# Mutating a minibinder against a putative Fis-like protein

The starting design is a 93-residue helical minibinder. Its first helix lies along a helix of the target, a putative Fis-like DNA-binding protein from Piscirickettsia, while its second helix reaches the end of that target helix and the loop beyond. Nothing here has been assayed: all structures and effects on binding are computed predictions.

Target sequence: MSDETEKTLRHHVEDAVAKFLADSEGCHLTNLYEVILKEVEIPLIETALAFTAGNQSETARMLGINRGTLRKKIRQYSIE

Starting design: SWIEEIEEEVMRAIIRMYIALGLIESKSISIRDRRKLIALAERYIKELESLLEELEKNPNDPRARKLAKFLERILKRFRKRFEKAEEELEKQQ

Modelled complex:
Amino acid sequence: MSDETEKTLRHHVEDAVAKFLADSEGCHLTNLYEVILKEVEIPLIETALAFTAGNQSETARMLGINRGTLRKKIRQYSIE
Amino acid sequence: SWIEEIEEEVMRAIIRMYIALGLIESKSISIRDRRKLIALAERYIKELESLLEELEKNPNDPRARKLAKFLERILKRFRKRFEKAEEELEKQQ
Repeated sequence: MSDETEKTLRHHVEDAVAKFLADSEGCHLTNLYEVILKEVEIPLIETALAFTAGNQSETARMLGINRGTLRKKIRQYSIE
Repeated sequence: SWIEEIEEEVMRAIIRMYIALGLIESKSISIRDRRKLIALAERYIKELESLLEELEKNPNDPRARKLAKFLERILKRFRKRFEKAEEELEKQQ
């Protein structure tokens, strides 16, 4: 019962985004969604590629996206 | 505990720093707003540096040492991106 406070990924992301929006008050932000997705997708793809030893077919299967999509993101983000 | 609180502060500050840098680098932001975001990113770097100093006060704690090593590495990467952003802004003025 006393351990009902749960610190989840969603909670930390919510707190960080809320504080960032407060900190950036007055800025006209037009691409926040794409920026946040990119910052999450890059480490996700890099980590998955490291886990599969660079096997893009296995990585795509792990991430639940087709291989063509994965290859496009790798090129777009300049992932090595 | 104190280490758990610092771990959470580090994580949240890192997230905020990634957002700020991503927006600065996107080039879709006005020069005025980019200047404000660069100033904000500098504050986040100083916040992370302060947290690193707190961790270094407890060199015998293995969790603090591990987090400090991680934070040193990510700060090095953040400083590189921040310095590049400052250089780019000066070229546009």

The binder's Ile19, Leu23, Leu37 and Leu40 gather around target Phe20. Nearby, binder Tyr44 hydrogen-bonds to target Asp23, and Arg81, on the binder's third helix, forms a salt bridge with target Glu39.

All mutations are in the binder. Each mutant is made from, and compared with, the parent sequence, meaning the best design so far.

## 1. I19T/L40F

Problem: Ile19, on the first helix, touches target Phe20 and Ile36. Leu40, on the second, meets target Phe20, Asp23 and Ser24. Is I19T/L40F likely to make the binder stickier?

Solution: No, likely far less sticky, so the parent sequence stays. The mutant cannot be placed on the target with confidence. Threonine is smaller and more polar than isoleucine, and phenylalanine bulkier than leucine, so either could spoil the fit around Phe20.

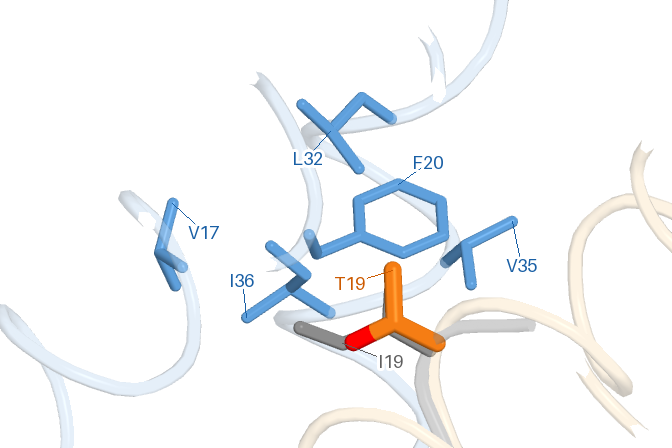
I19T beside target Val17, Phe20, Leu32, Val35 and Ile36, with the old side chain gray, the new one orange and target residues blue. Dashes in these pictures mark polar contacts in a single prediction; the text goes by what most predictions agree on, which may be fewer bonds.

## 2. L23M

Problem: Leu23, late in the first helix, rests against target Phe20, Leu32 and Val35. If the L23M mutant were made, would it be expected to lose grip?

Solution: No, its predicted grip tightens, and it becomes the parent sequence. Met23 keeps those partners and adds target Leu29, while binder Ile19 gains target Val17. A longer, flexible side chain probably fills this hydrophobic patch better.

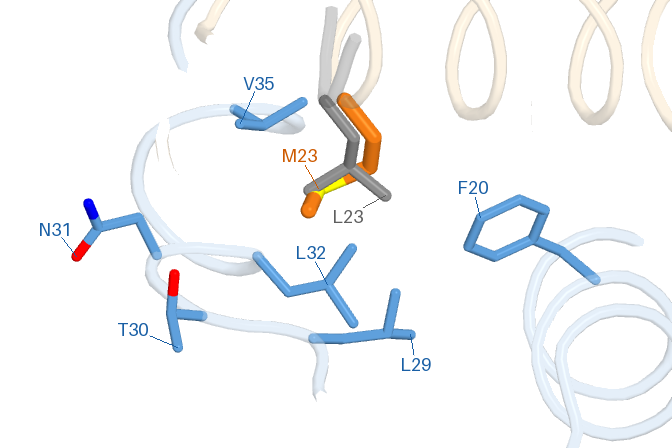
L23M with target Phe20, Leu29, Thr30, Asn31, Leu32 and Val35.

## 3. I29Y/R81I

Problem: Ile29, in a binder loop, grazes target His28, Leu29 and Thr30. Arg81 pairs with target Glu39. Is I29Y/R81I likely to harm binding?

Solution: Yes, likely very harmful, and it is dropped. Tyr29 touches target Leu29 and hydrogen-bonds to target Asn31 and the Thr30 backbone, but Ile81 makes no lasting contact. The lost salt bridge may outweigh the new bonds, though the mutations are not tested separately.

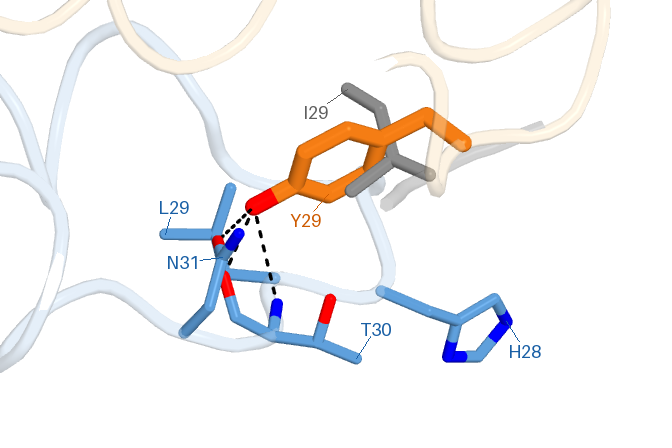
I29Y with target His28, Leu29, Thr30 and Asn31.

## 4. R16L/M23W

Problem: Arg16, on the first helix, lies against target Ala16 and Lys19. Met23 sits among target Phe20, Leu29, Leu32 and Val35. What is the predicted binding consequence of R16L/M23W?

Solution: Decline. The parent sequence stands. Leu16 adds target Phe20, and Trp23 spreads onto target Thr30 and Asn31. More contact need not mean a better fit: the rigid tryptophan ring may be too large here, or Arg16's charge may be missed.

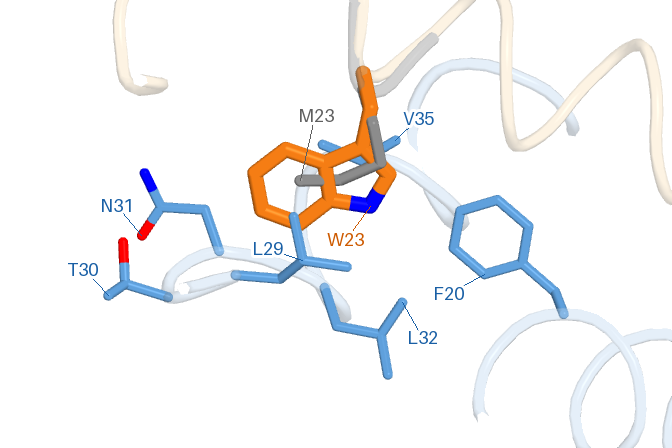
M23W with target Phe20, Leu29, Thr30, Asn31, Leu32 and Val35.

## 5. Y18L

Problem: Tyr18, on the first helix, only brushes target Glu39. What is predicted to happen to binding in the Y18L mutant?

Solution: It likely stays put, and Tyr18 is retained. Leu18 brushes Glu39 just as lightly, suggesting that the ring and hydroxyl contribute little.

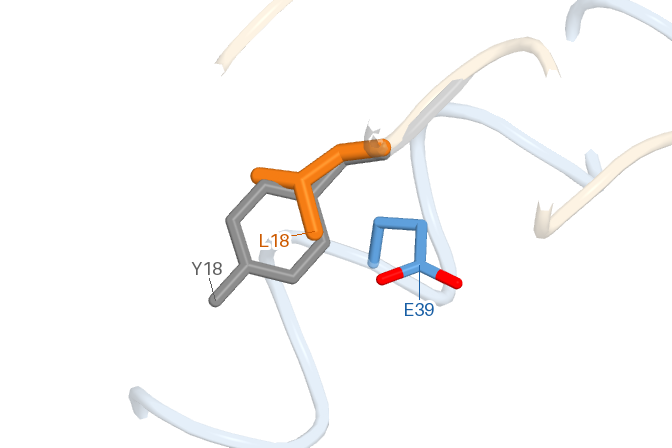
Y18L with target Glu39.

## 6. E8N/S26N

Problem: Glu8, early in the first helix, touches target His12. Ser26, in the following loop, just reaches target Val35. Is E8N/S26N likely to make the binder stickier?

Solution: Yes, likely stickier, and both mutations enter the parent sequence. Asn8 keeps the His12 contact. Asn26 settles against Val35 and hydrogen-bonds to the target Thr30 backbone, which binder Ser28 stops doing. The longer polar side chain may anchor the loop better, and removing Glu8's charge may suit the target's acidic N-terminus. Either could explain the gain.

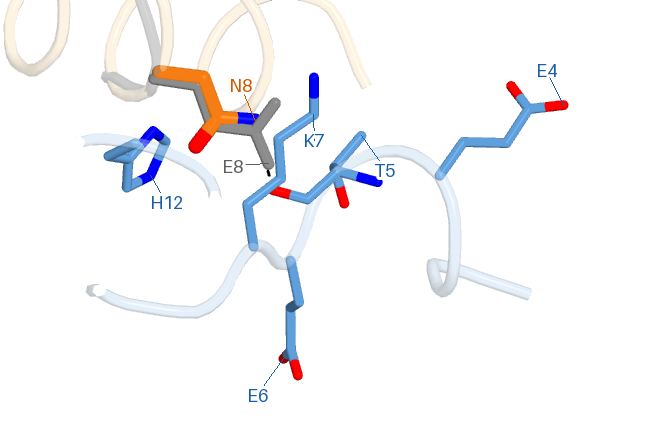
E8N with target Glu4, Thr5, Glu6, Lys7 and His12.

## 7. E4R/Y44H

Problem: Binder Glu4 touches target Thr5. Tyr44, on the second helix, leans on target Asp23 and hydrogen-bonds to it. Would the E4R/Y44H mutant be expected to lose grip?

Solution: Yes, its predicted grip loosens greatly, so it is set aside. Arg4 gains a salt bridge and a backbone hydrogen bond with target Glu4, but His44 hardly reaches Asp23. Histidine is probably too short to replace tyrosine's hydroxyl, making it the likelier culprit.

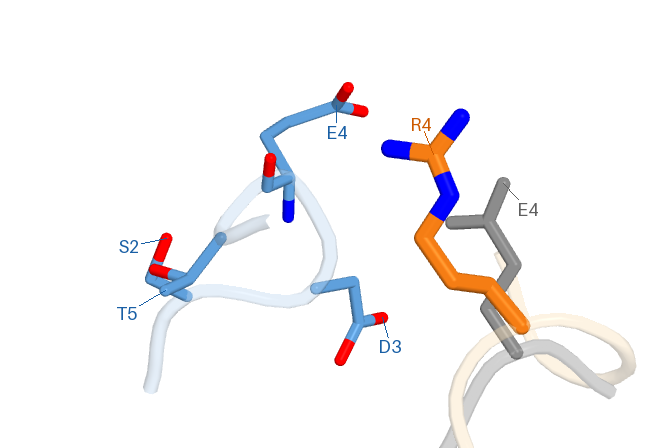
E4R with target Ser2, Asp3, Glu4 and Thr5.

## 8. R16I/D33F

Problem: Arg16 contacts target Ala16 and Lys19. Asp33, on the second helix, touches target Cys27 and hydrogen-bonds to the target His28 backbone. Is R16I/D33F likely to harm binding?

Solution: Yes, likely harmful, and neither mutation is kept. Ile16 has the same partners as arginine. Phe33 lies against Cys27 and His28, but its ring cannot make the hydrogen bond. That loss may matter, as may the missing charge at position 16.

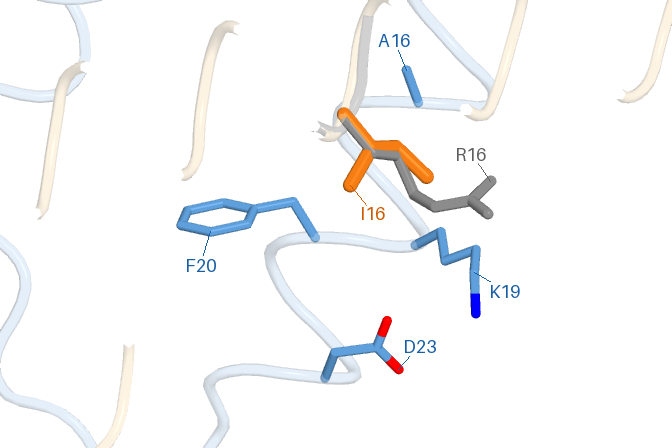
R16I with target Ala16, Lys19, Phe20 and Asp23.

## 9. S28N/R81L

Problem: Ser28, in the binder loop, skims target Thr30 and Asn31, and Arg81 bridges to target Glu39. What verdict describes the predicted effect of S28N/R81L on binding?

Solution: Decline. The parent sequence is unchanged. Asn28 remains peripheral, while Leu81 has no stable partner on the target. As with R81I, a hydrophobic side chain gives up the salt bridge, which points to a role for Arg81.

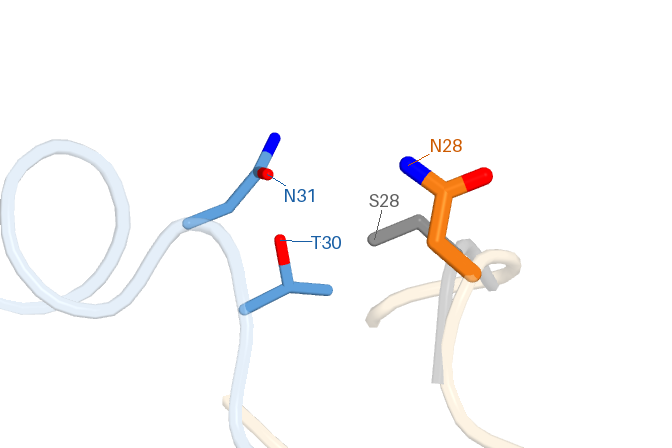
S28N with target Thr30 and Asn31.

## 10. Y18F/Y44M

Problem: In the current parent sequence, Tyr18 rests on target Glu39, and Tyr44 bonds to target Asp23. What is predicted to happen to binding in Y18F/Y44M?

Solution: It likely goes down, so both tyrosines stay. Phe18 still meets Glu39, whereas Met44 leaves Asp23 and only grazes target Phe20. Since position 18 tolerates leucine, the lost hydrogen bond at 44 is the likelier cause.

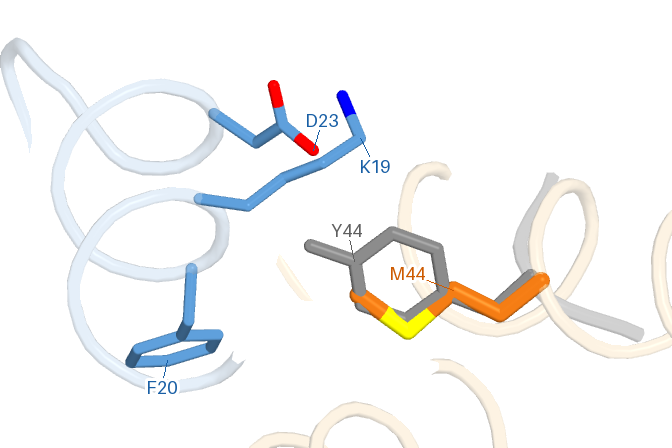
Y44M with target Lys19, Phe20 and Asp23.

## 11. Y18H/Y44Q

Problem: The same tyrosines change, Tyr18 beside target Glu39 and Tyr44 beside target Asp23. Is Y18H/Y44Q likely to make the binder stickier?

Solution: No, likely less sticky, and it is discarded. His18 gains a hydrogen bond to Glu39, but Gln44 makes no consistent contact. Glutamine can donate hydrogen bonds, so polarity alone seems insufficient without tyrosine's reach and rigidity.

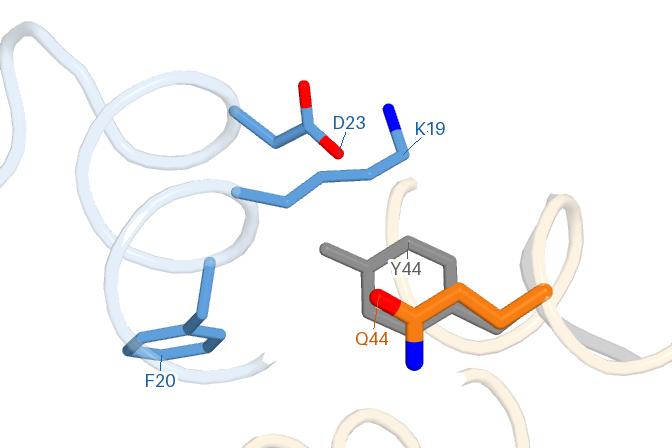
Y44Q with target Lys19, Phe20 and Asp23.

## 12. R16K/S28I

Problem: Arg16 lies along target Ala16 and Lys19, while Ser28 lightly touches target Thr30 and Asn31. Would the R16K/S28I mutant be expected to lose grip?

Solution: No, its predicted grip stays about the same, and the parent sequence remains. Lys16 keeps arginine's partners and adds a salt bridge to target Asp23, with no net benefit. Ile28 stays marginal. Position 16 may prefer a long, positive side chain, although its hydrophobic replacements come with other mutations.

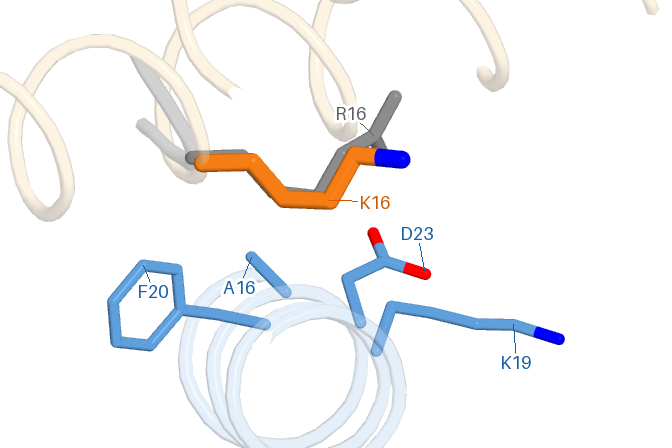
R16K with target Ala16, Lys19, Phe20 and Asp23.

## 13. R12M/M23W

Problem: Arg12, on the first helix, touches target His12 and Asp15, near the positive charge of target Lys7. Met23 fills the patch beside target Phe20. Is R12M/M23W likely to harm binding?

Solution: Yes, likely very harmful, and it is not carried forward. Met12 contacts target Asp15 and Ala16. Trp23 again extends to target Thr30 and Asn31, while binder Asn26 loses its hold on target Thr30 and Val35. The large ring may be crowding the binder's loop.

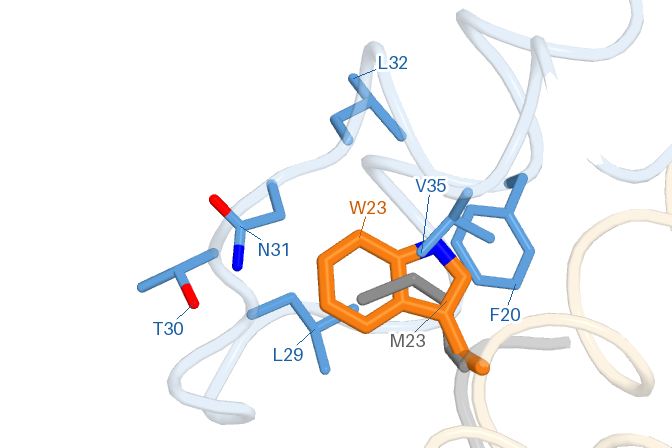
M23W with target Phe20, Leu29, Thr30, Asn31, Leu32 and Val35.

## 14. L40F/Y44P

Problem: Leu40 nestles against target Phe20, Asp23 and Ser24. One turn along, Tyr44 bonds to the same Asp23. What is the predicted binding consequence of L40F/Y44P?

Solution: Decline. It is a large one, and the parent sequence holds. Phe40 keeps Asp23 and Ser24 but loses Phe20, and Pro44 has no lasting target contact. Proline also tends to disrupt helices, so both mutations may contribute.

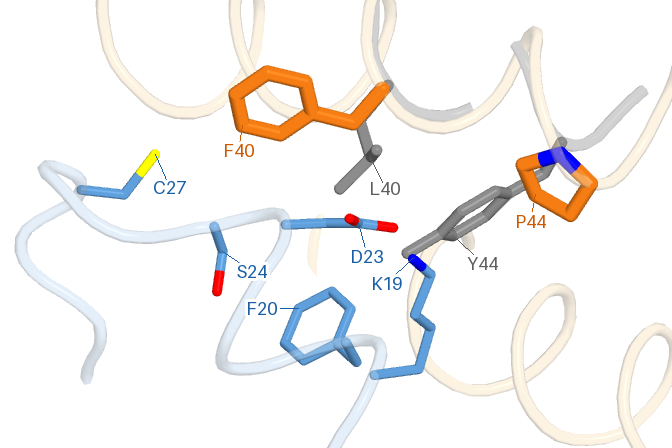
L40F/Y44P with target Lys19, Phe20, Asp23, Ser24 and Cys27.

## 15. E4K/R12M

Problem: Binder Glu4 meets target Thr5, and Arg12 meets target His12 and Asp15. What is predicted to happen to binding in E4K/R12M?

Solution: It likely stays put, so neither mutation is adopted. Lys4 finds no steady partner, and Met12 retains only Asp15. Both replacements appear tolerated, which shifts suspicion onto M23W in mutant 13.

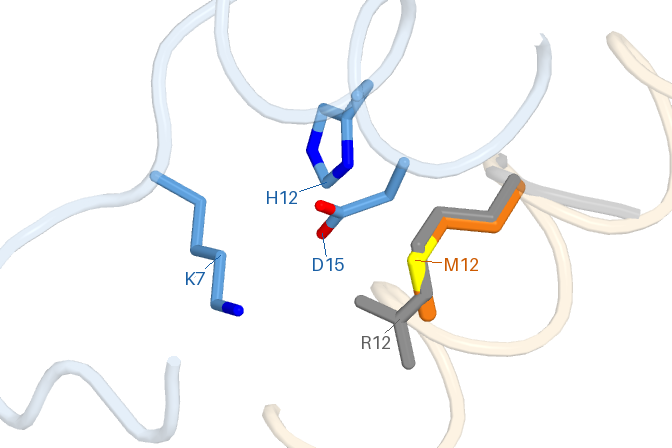
R12M with target Lys7, His12 and Asp15.

## 16. E4I/E5R

Problem: Near the start of the first helix, binder Glu4 touches target Thr5, while Glu5 has no regular contact. Is E4I/E5R likely to make the binder stickier?

Solution: Yes, likely stickier, and it becomes the parent sequence. Ile4 lies against target Glu4, Thr5 and Glu6, and Arg5 brushes target Ser2, Asp3 and Glu4. Wider packing and less repulsion from this acidic stretch may both help. Charge alone seems insufficient, since neither mutant with a positive residue at 4 improves.

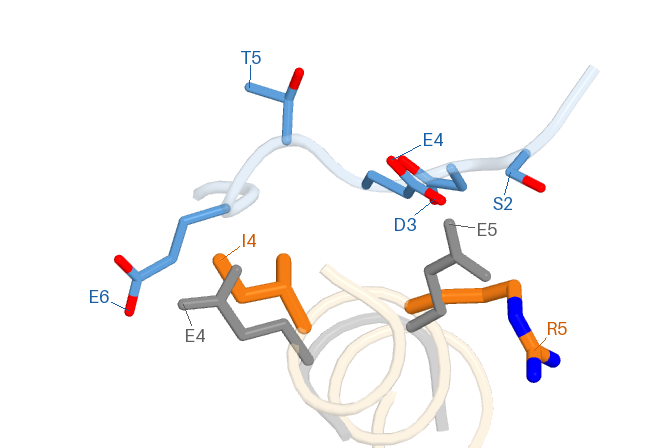
E4I/E5R with target Ser2, Asp3, Glu4, Thr5 and Glu6.

## 17. K36A/L40E

Problem: On the second helix, Lys36 touches target Cys27, and Leu40 touches target Phe20 and Asp23. Would the K36A/L40E mutant be expected to lose grip?

Solution: Yes, its predicted grip loosens sharply, and it is rejected. No reliable bound arrangement emerges. Glu40 would put a negative charge beside hydrophobic Phe20 and acidic Asp23, a probable mismatch, and Ala36 may be too short to reach Cys27.

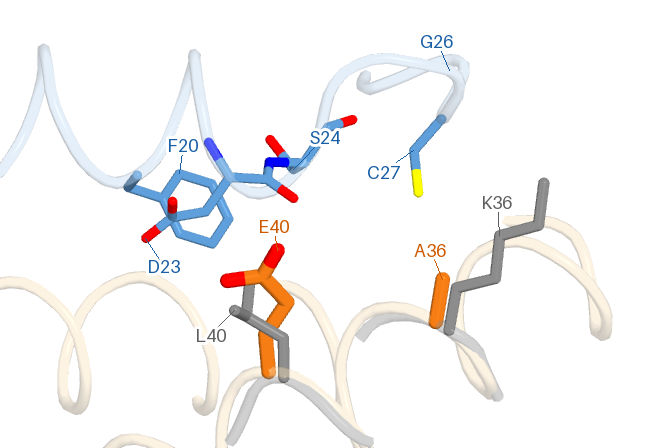
K36A/L40E laid onto the earlier design's pose, with target Phe20, Asp23, Ser24, Gly26 and Cys27.

## 18. R5Q/L40E

Problem: Arg5 lightly contacts target Ser2, Asp3 and Glu4, and Leu40 sits against target Phe20 and Asp23. Is R5Q/L40E likely to harm binding?

Solution: Yes, likely very harmful, so the parent sequence stays. Again the binder's position on the target is uncertain. L40E is common to this mutant and the previous one, making it the main suspect, though it is never tested alone.

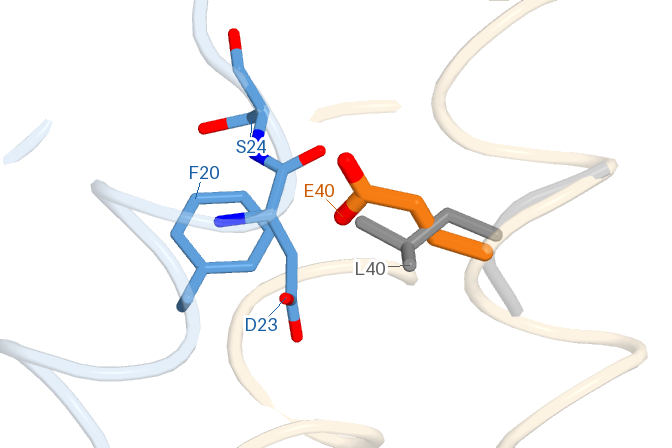
L40E laid onto the earlier design's pose, with target Phe20, Asp23 and Ser24.

## What this target wants

The best design is mutant 16, carrying E4I/E5R/E8N/L23M/S26N. It is predicted to bind far better than the starting design, with a confidently modelled interface.

Final design: SWIIRIENEVMRAIIRMYIALGMIENKSISIRDRRKLIALAERYIKELESLLEELEKNPNDPRARKLAKFLERILKRFRKRFEKAEEELEKQQ

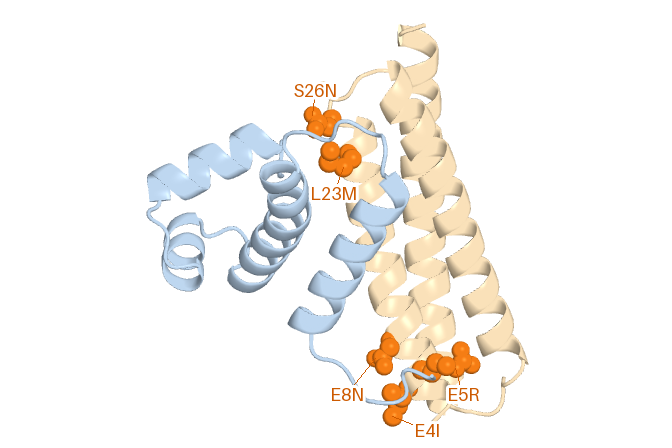
The final complex, with the target pale blue, the binder pale orange and side chains that differ from the start as orange spheres.

The predictions favor a snug hydrophobic cluster around target Phe20, built from binder Ile19, Met23, Leu37 and Leu40. Methionine at 23 is the only improvement traced to a single mutation. Around that cluster, they favor keeping Tyr44 against target Asp23, Arg81 against target Glu39 and, more tentatively, Asp33 against the target His28 backbone.

At the edges, the favored changes come in pairs: Asn8 with Asn26, which bonds to the target Thr30 backbone, and Ile4 with Arg5, facing the target's acidic N-terminus. Binder positions 12, 18 and 28 appear more forgiving.

The predictions argue against tryptophan at 23, phenylalanine or glutamate at 40, and giving up the polar contacts of Tyr44 or Arg81, although each of these lessons rests on double mutants.